A binder for this site on the DUF2299 domain-containing protein from Thermoprotei faces mixed chemistry: arginines, acidic side chains and hydrophobic patches share one surface, so a charge that suits one neighbor may repel another.

The target sequence is: MEEEYIDVHEGGREYWLQKIADHIKLRGFRYEAHGDNIRIILERGVTIDFGSEPEGLCFYSRVMLPSGDDHDEINDYISDMSIFIKIASIMPRPVSYVVDESMSDYKILNMKRCFKSFEEVINVIDRLYDHFSQEGRNTSE

The starting binder, a nanobody, is: QVQLVESGGGLVQPGRSLRLSCAASGYTIGYYYNAWYRQAPGKQRELVASISVRGGLKYADSVKGRFTISRDNGKNTVYLQMNSLKPEDTAVYYCNVDMGLYWGQGTQVTVSS

A model of the two together, with the target as the first chain:
Amino acid sequence: MEEEYIDVHEGGREYWLQKIADHIKLRGFRYEAHGDNIRIILERGVTIDFGSEPEGLCFYSRVMLPSGDDHDEINDYISDMSIFIKIASIMPRPVSYVVDESMSDYKILNMKRCFKSFEEVINVIDRLYDHFSQEGRNTSE
Amino acid sequence: QVQLVESGGGLVQPGRSLRLSCAASGYTIGYYYNAWYRQAPGKQRELVASISVRGGLKYADSVKGRFTISRDNGKNTVYLQMNSLKPEDTAVYYCNVDMGLYWGQGTQVTVSS
Repeated sequence: MEEEYIDVHEGGREYWLQKIADHIKLRGFRYEAHGDNIRIILERGVTIDFGSEPEGLCFYSRVMLPSGDDHDEINDYISDMSIFIKIASIMPRPVSYVVDESMSDYKILNMKRCFKSFEEVINVIDRLYDHFSQEGRNTSE
Repeated sequence: QVQLVESGGGLVQPGRSLRLSCAASGYTIGYYYNAWYRQAPGKQRELVASISVRGGLKYADSVKGRFTISRDNGKNTVYLQMNSLKPEDTAVYYCNVDMGLYWGQGTQVTVSS
């Protein structure tokens, strides 16, 4: 089948987000609505959001950076960062990274990758499933 | 949709206690970092207390030993127990979920004689 290009204008947003949600559901991911986006919930609250932008459908993920040397905070960071790095390893390059300093007490590392090809979006979701496959996920048909 | 509703604020005398609640809907708070912030007039919003996904607790130095953050995943609610209140605790208290992404509208706490 030919590559299908994403058009998020004039109602296309709802169409493409619904197609993404259907595929996420087919794979058995835990997910929820998150504003105008769809959120996949991974291990320990690390998430991936899918949202529409003028440049296509975009993946977002975020991790809190440590603000000090508290042992528990550093352990949380290492655990969350390991998942974040695995997500990054799945994404086709280039991937955008931005540090958000708007919070006074910590910084947030943001990841963004946008696609205009629906096939690419589905391929990423399938790769997420392969790398994050888990016992106890809904596998019944 | 996602909603955060703070409650439990009010006017109290120094030395008294209040318990703030942040009830969430459309959002499972147990999956995320949760925090209470406060903002006094003319000041920047500051962290009061936070609880990580794994239950790690963090408190501002000015409230340690007096305030306790907790959550009840069954009620999808985050709490801030505020004991031994002081006039300098006077502020609007905000519930925050998902690392600054979602905020409640705030609840006023006023501590004065």

All structures and binding effects here are computed predictions, not measurements. Numbering runs sequentially along each chain and follows no antibody scheme. Each variant is built on and compared with the reference, the best design so far.

Could K58→R cost the binder some of its grip? No, the predicted grip stays about as before. In CDR2, K58 only grazes target S67, E73 and D105. Arginine forms a salt bridge with target D105, but binder R54 loses its bridge to target D80 and binder Y27 its hydrogen bond to target R39, which may cancel the gain. The starting design remains the reference.

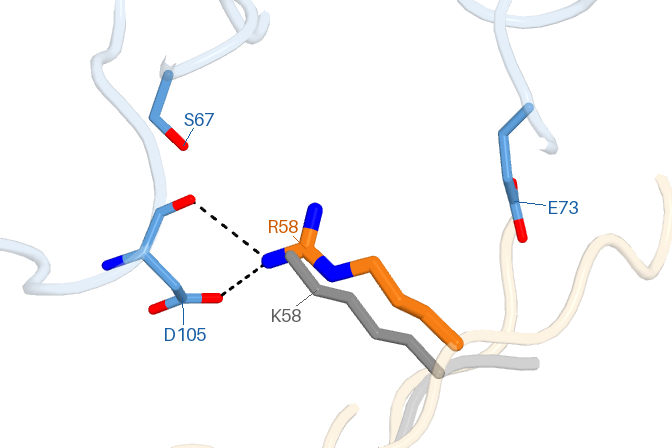
K58→R is shown with target S67, E73 and D105, with the old side chain gray, the new one orange and the target residues blue. Here and below, any dashes link polar atoms that lie close in one sampled model; a bond that most other predictions lack is treated as absent in the text.

True or false: D98→Y strengthens binding? False; predicted binding is far weaker, and the change is dropped. In CDR3, D98 forms salt bridges with target R39 and R62. With tyrosine, the binder cannot be placed reliably, plausibly because a bulky neutral ring cannot balance those positive charges.

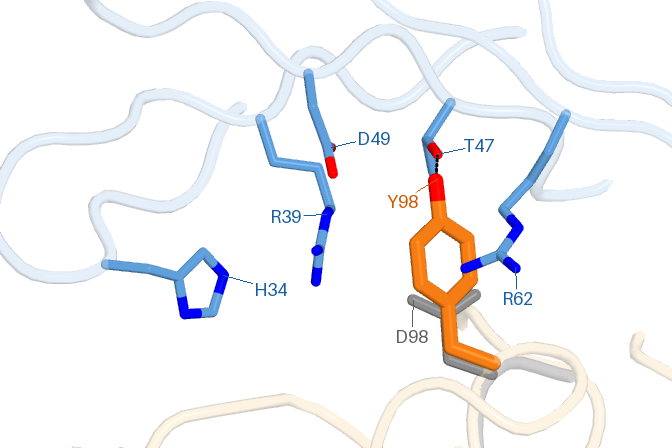
D98→Y is shown with target H34, R39 and R62.

Is K58→R with D98→F worth synthesizing for tighter binding? No, it is predicted to bind far worse. No dependable complex emerges, and neither change is kept. Since K58→R alone makes little difference, the likely cause is again a ring replacing the carboxylate.

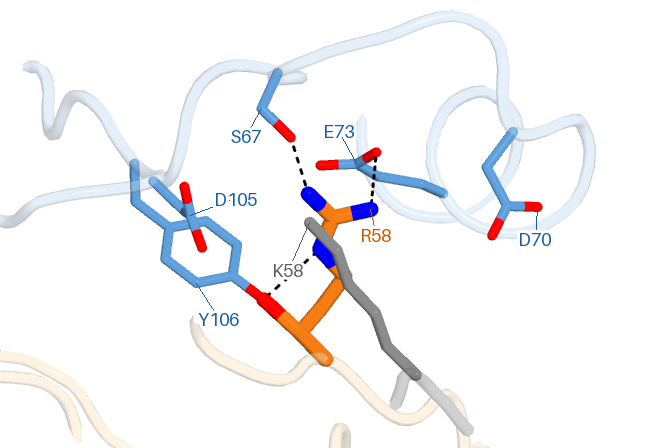
K58→R is shown with target S67, E73 and D105.

What happens to binding with Y33→F and R54→V? Very little, by prediction, so the reference stands. In CDR1, Y33 rests against target M64 and Y106, whereas phenylalanine keeps only M64. In CDR2, valine gives up the salt bridges from R54 to target D76 and D80 but still touches target R44. Relief of the repulsion between the arginines may offset these losses.

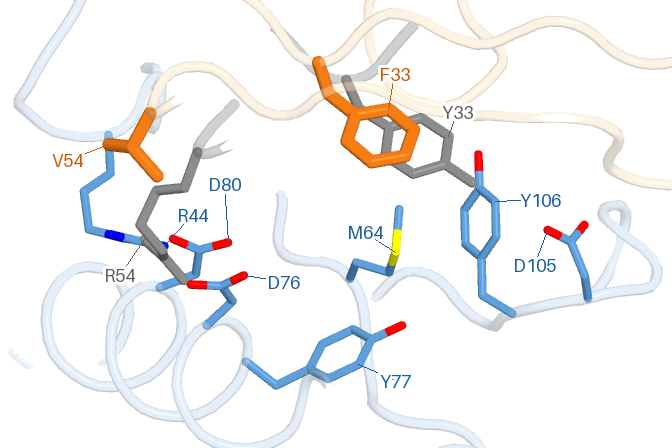
R54→V and Y33→F are shown with target R44, M64, D76, D80 and Y106.

Weaker or stronger: the binder with Y27→I and Y32→R? Far weaker in the prediction, and both are discarded. These CDR1 tyrosines each hydrogen-bond to target R39; Y27 also touches target H34, and Y32 bonds to target E32. The variant has no reliable bound arrangement. Repulsion from target R39 may contribute, but neither change can be blamed alone.

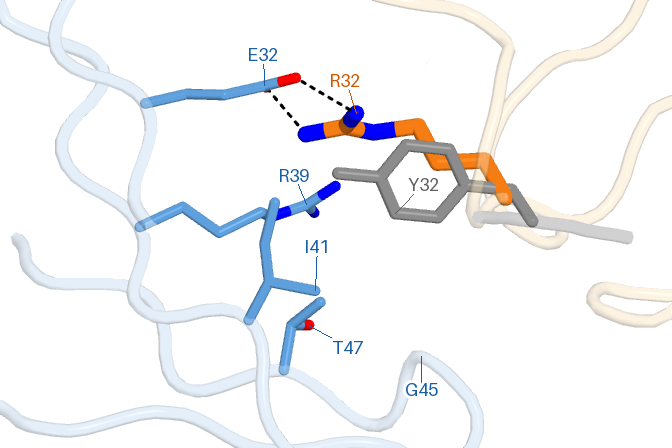
Y32→R is shown with target E32, R39 and I41.

Could V53→I with D98→G loosen the grip? Yes, the predicted grip loosens greatly, and neither is kept. In the reference, V53 in CDR2 leans on target R44, but this variant cannot be positioned with confidence. Glycine adds no bulk, which suggests that the missing charge at 98 matters, although isoleucine may share the blame.

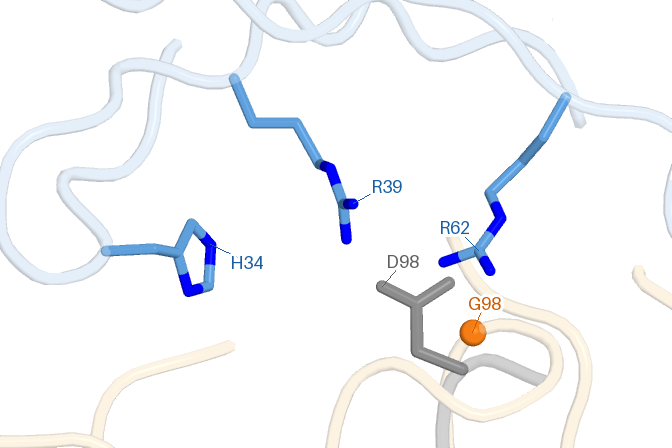
D98→G is shown with target H34, R39 and R62.

True or false: Y33→L with G100→F strengthens binding? False; computed binding is essentially unchanged, and the reference stays. Leucine preserves the tyrosine's contacts with target M64 and Y106. In CDR3, where G100 hardly reaches the target, phenylalanine settles against target M64, M103, Y106 and I108. Lost hydrogen bonds from binder Y27 and Y32 may counter the added packing.

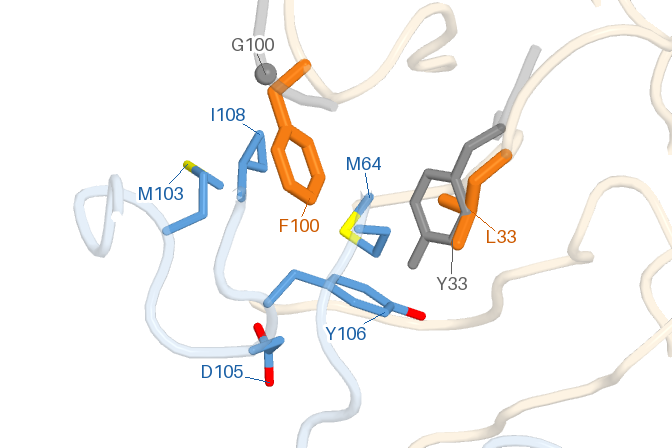
G100→F and Y33→L are shown with target M64, M103, Y106 and I108.

Is Y32→W worth making if the goal is tighter binding? No, it is expected to bind worse, so tyrosine stays. Tryptophan lies against target R39, G45 and T47 but lacks the tyrosine's hydrogen bonds to target E32 and R39. Binder Y27 also loses its bond to target R39. A larger ring seems a poor substitute for the hydroxyl.

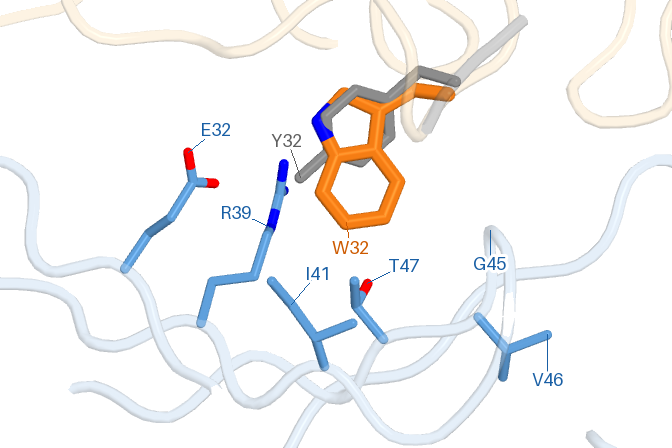
Y32→W is shown with target E32, R39, G45 and T47.

What happens if we go with G56→H? Predicted binding improves, and this variant becomes the reference. G56 in CDR2 has no lasting contact with the target, while histidine reaches target D72 on an acidic helix. It probably helps by adding contact where there is no existing interaction to sacrifice.

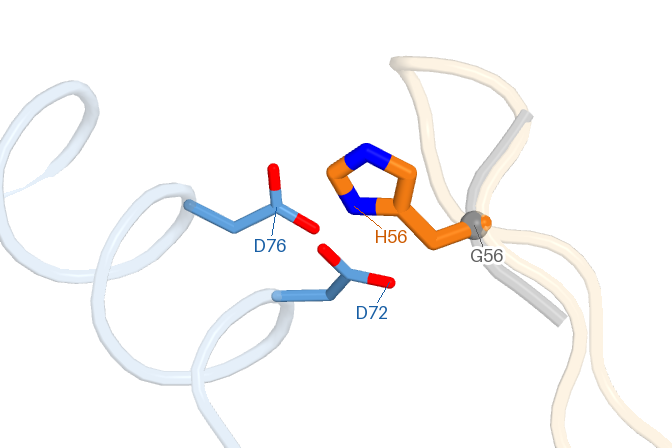
G56→H is shown with target D72 and D76.

Weaker or stronger: the binder with Y33→R and L101→R? Stronger, as modelled, and both join H56 in the reference. R33 keeps the contact with target M64 and trades packing on target Y106 for a salt bridge to target D105. In CDR3, L101 only brushes target R39 and R62; arginine lies against R62 and bridges to target D49, despite the positive charges nearby. Either new bridge could explain the gain.

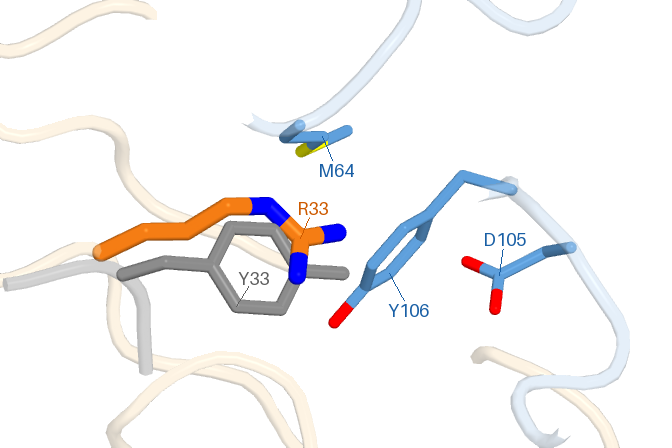
Y33→R is shown with target M64, D105 and Y106.

Could V53→W cost the binder some grip? No, the modelled grip is much the same, and the reference is retained. Valine touches target R44 and G45, while tryptophan covers target E43 and R44 and hydrogen-bonds to target D80. Contacts elsewhere come and go, including a lost backbone bond from binder T28 to target E32, perhaps evening the balance.

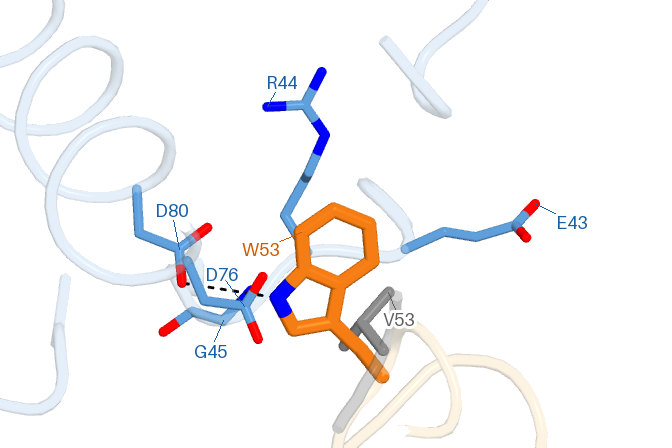
V53→W is shown with target E43, R44, G45 and D80.

True or false: D98→S strengthens binding? False; predicted binding weakens, so aspartate stays. S98 touches target Y106 and makes a backbone hydrogen bond to it, but the salt bridges to target R39 and R62 vanish. Small or large, every replacement tried here removes the negative charge, the likeliest common cause.

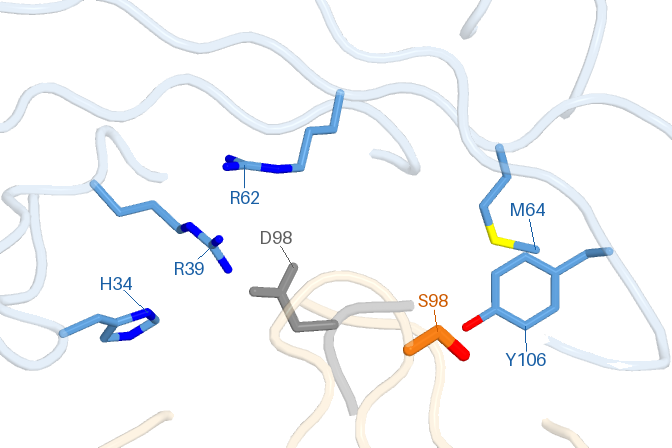
D98→S is shown with target R39, R62 and Y106.

Is V53→W with K58→R worth synthesizing? Probably not; predicted binding looks unchanged, and the reference holds. Tryptophan again adds contacts with target E43 and D80. By now K58 already bridges to target E73, so arginine repeats that pairing while losing a hydrogen bond to target S67. Binder Y32 and H56 also lose hydrogen bonds, possibly offsetting the ring's gains.

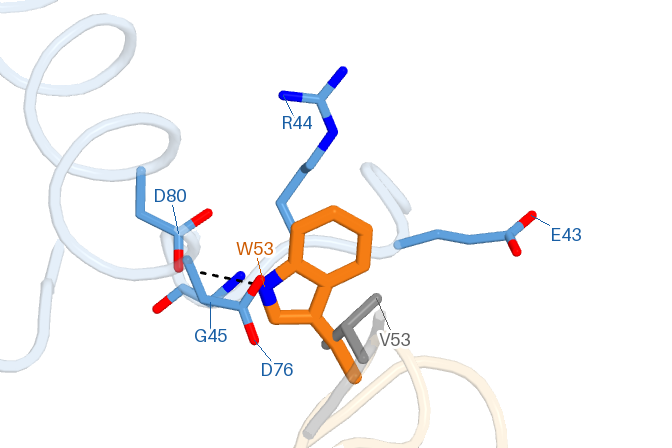
V53→W is shown with target E43, R44, G45 and D80.

What happens to binding with R54→E? Nothing much is predicted, and R54 stays. The charge reversal exchanges salt bridges to target D76 and D80 for one to target R44. With both kinds of partner in reach, this position apparently accepts either sign.

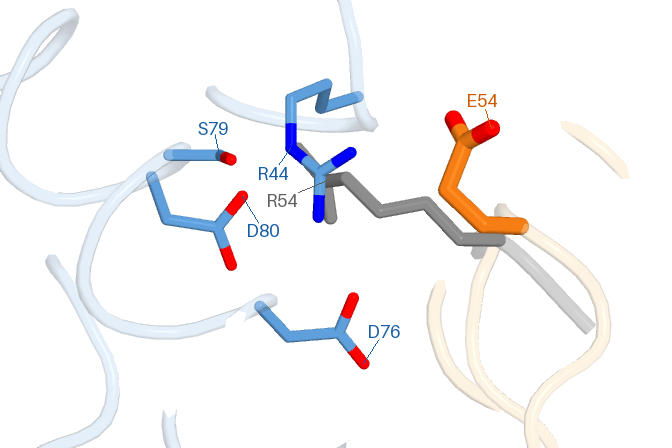
R54→E is shown with target R44, D76 and D80.

Weaker or stronger: the binder with V53→W and Y102→N? Stronger by prediction, and both are kept. Tryptophan rests on target E43 and R44, where valine meets R44 and G45. In CDR3, Y102 touches and hydrogen-bonds to target H34, whereas asparagine finds no steady partner; binder Y27 regains contact with that histidine. Because V53→W alone is neutral, the gain seems to need Y102→N, alone or in combination. The contacts do not explain why.

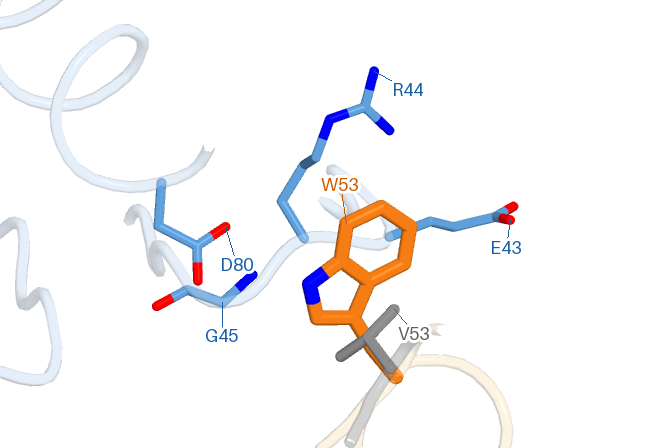
V53→W is shown with target E43, R44 and G45.

The best design overall carries Y33→R, V53→W, G56→H, L101→R and Y102→N. It is predicted to bind far better than the start, with a confidently modelled interface.

Its sequence is: QVQLVESGGGLVQPGRSLRLSCAASGYTIGYYRNAWYRQAPGKQRELVASISWRGHLKYADSVKGRFTISRDNGKNTVYLQMNSLKPEDTAVYYCNVDMGRNWGQGTQVTVSS

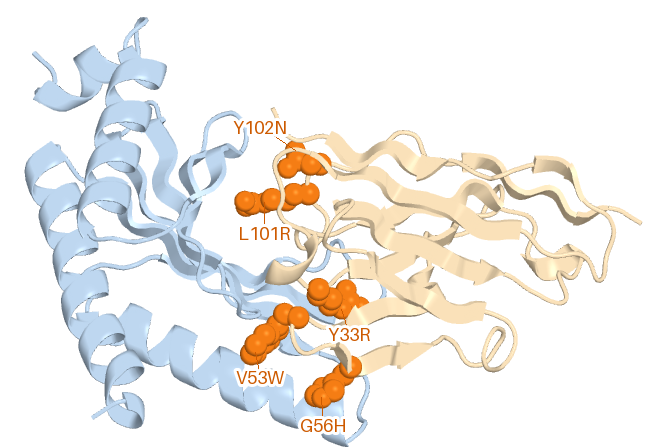
The whole final complex is shown with the target pale blue, the binder pale orange and the side chains that differ from the start as orange spheres.

Above all, the predictions favor aspartate at binder position 98, paired with target R39 and R62, and tyrosine at 32, hydrogen-bonded to target E32. They also favor histidine at 56 against the acidic helix, arginines at 33 and 101 taken together, and tryptophan at 53 combined with asparagine at 102. Binder Y31, Y37, M99 and W103 supply aromatic and hydrophobic packing, though none is varied. Position 54 tolerates either charge, and 58 takes lysine or arginine. The changes to avoid are neutral residues at 98, tryptophan at 32, and Y27→I together with Y32→R, all of which remove polar partners of target R39.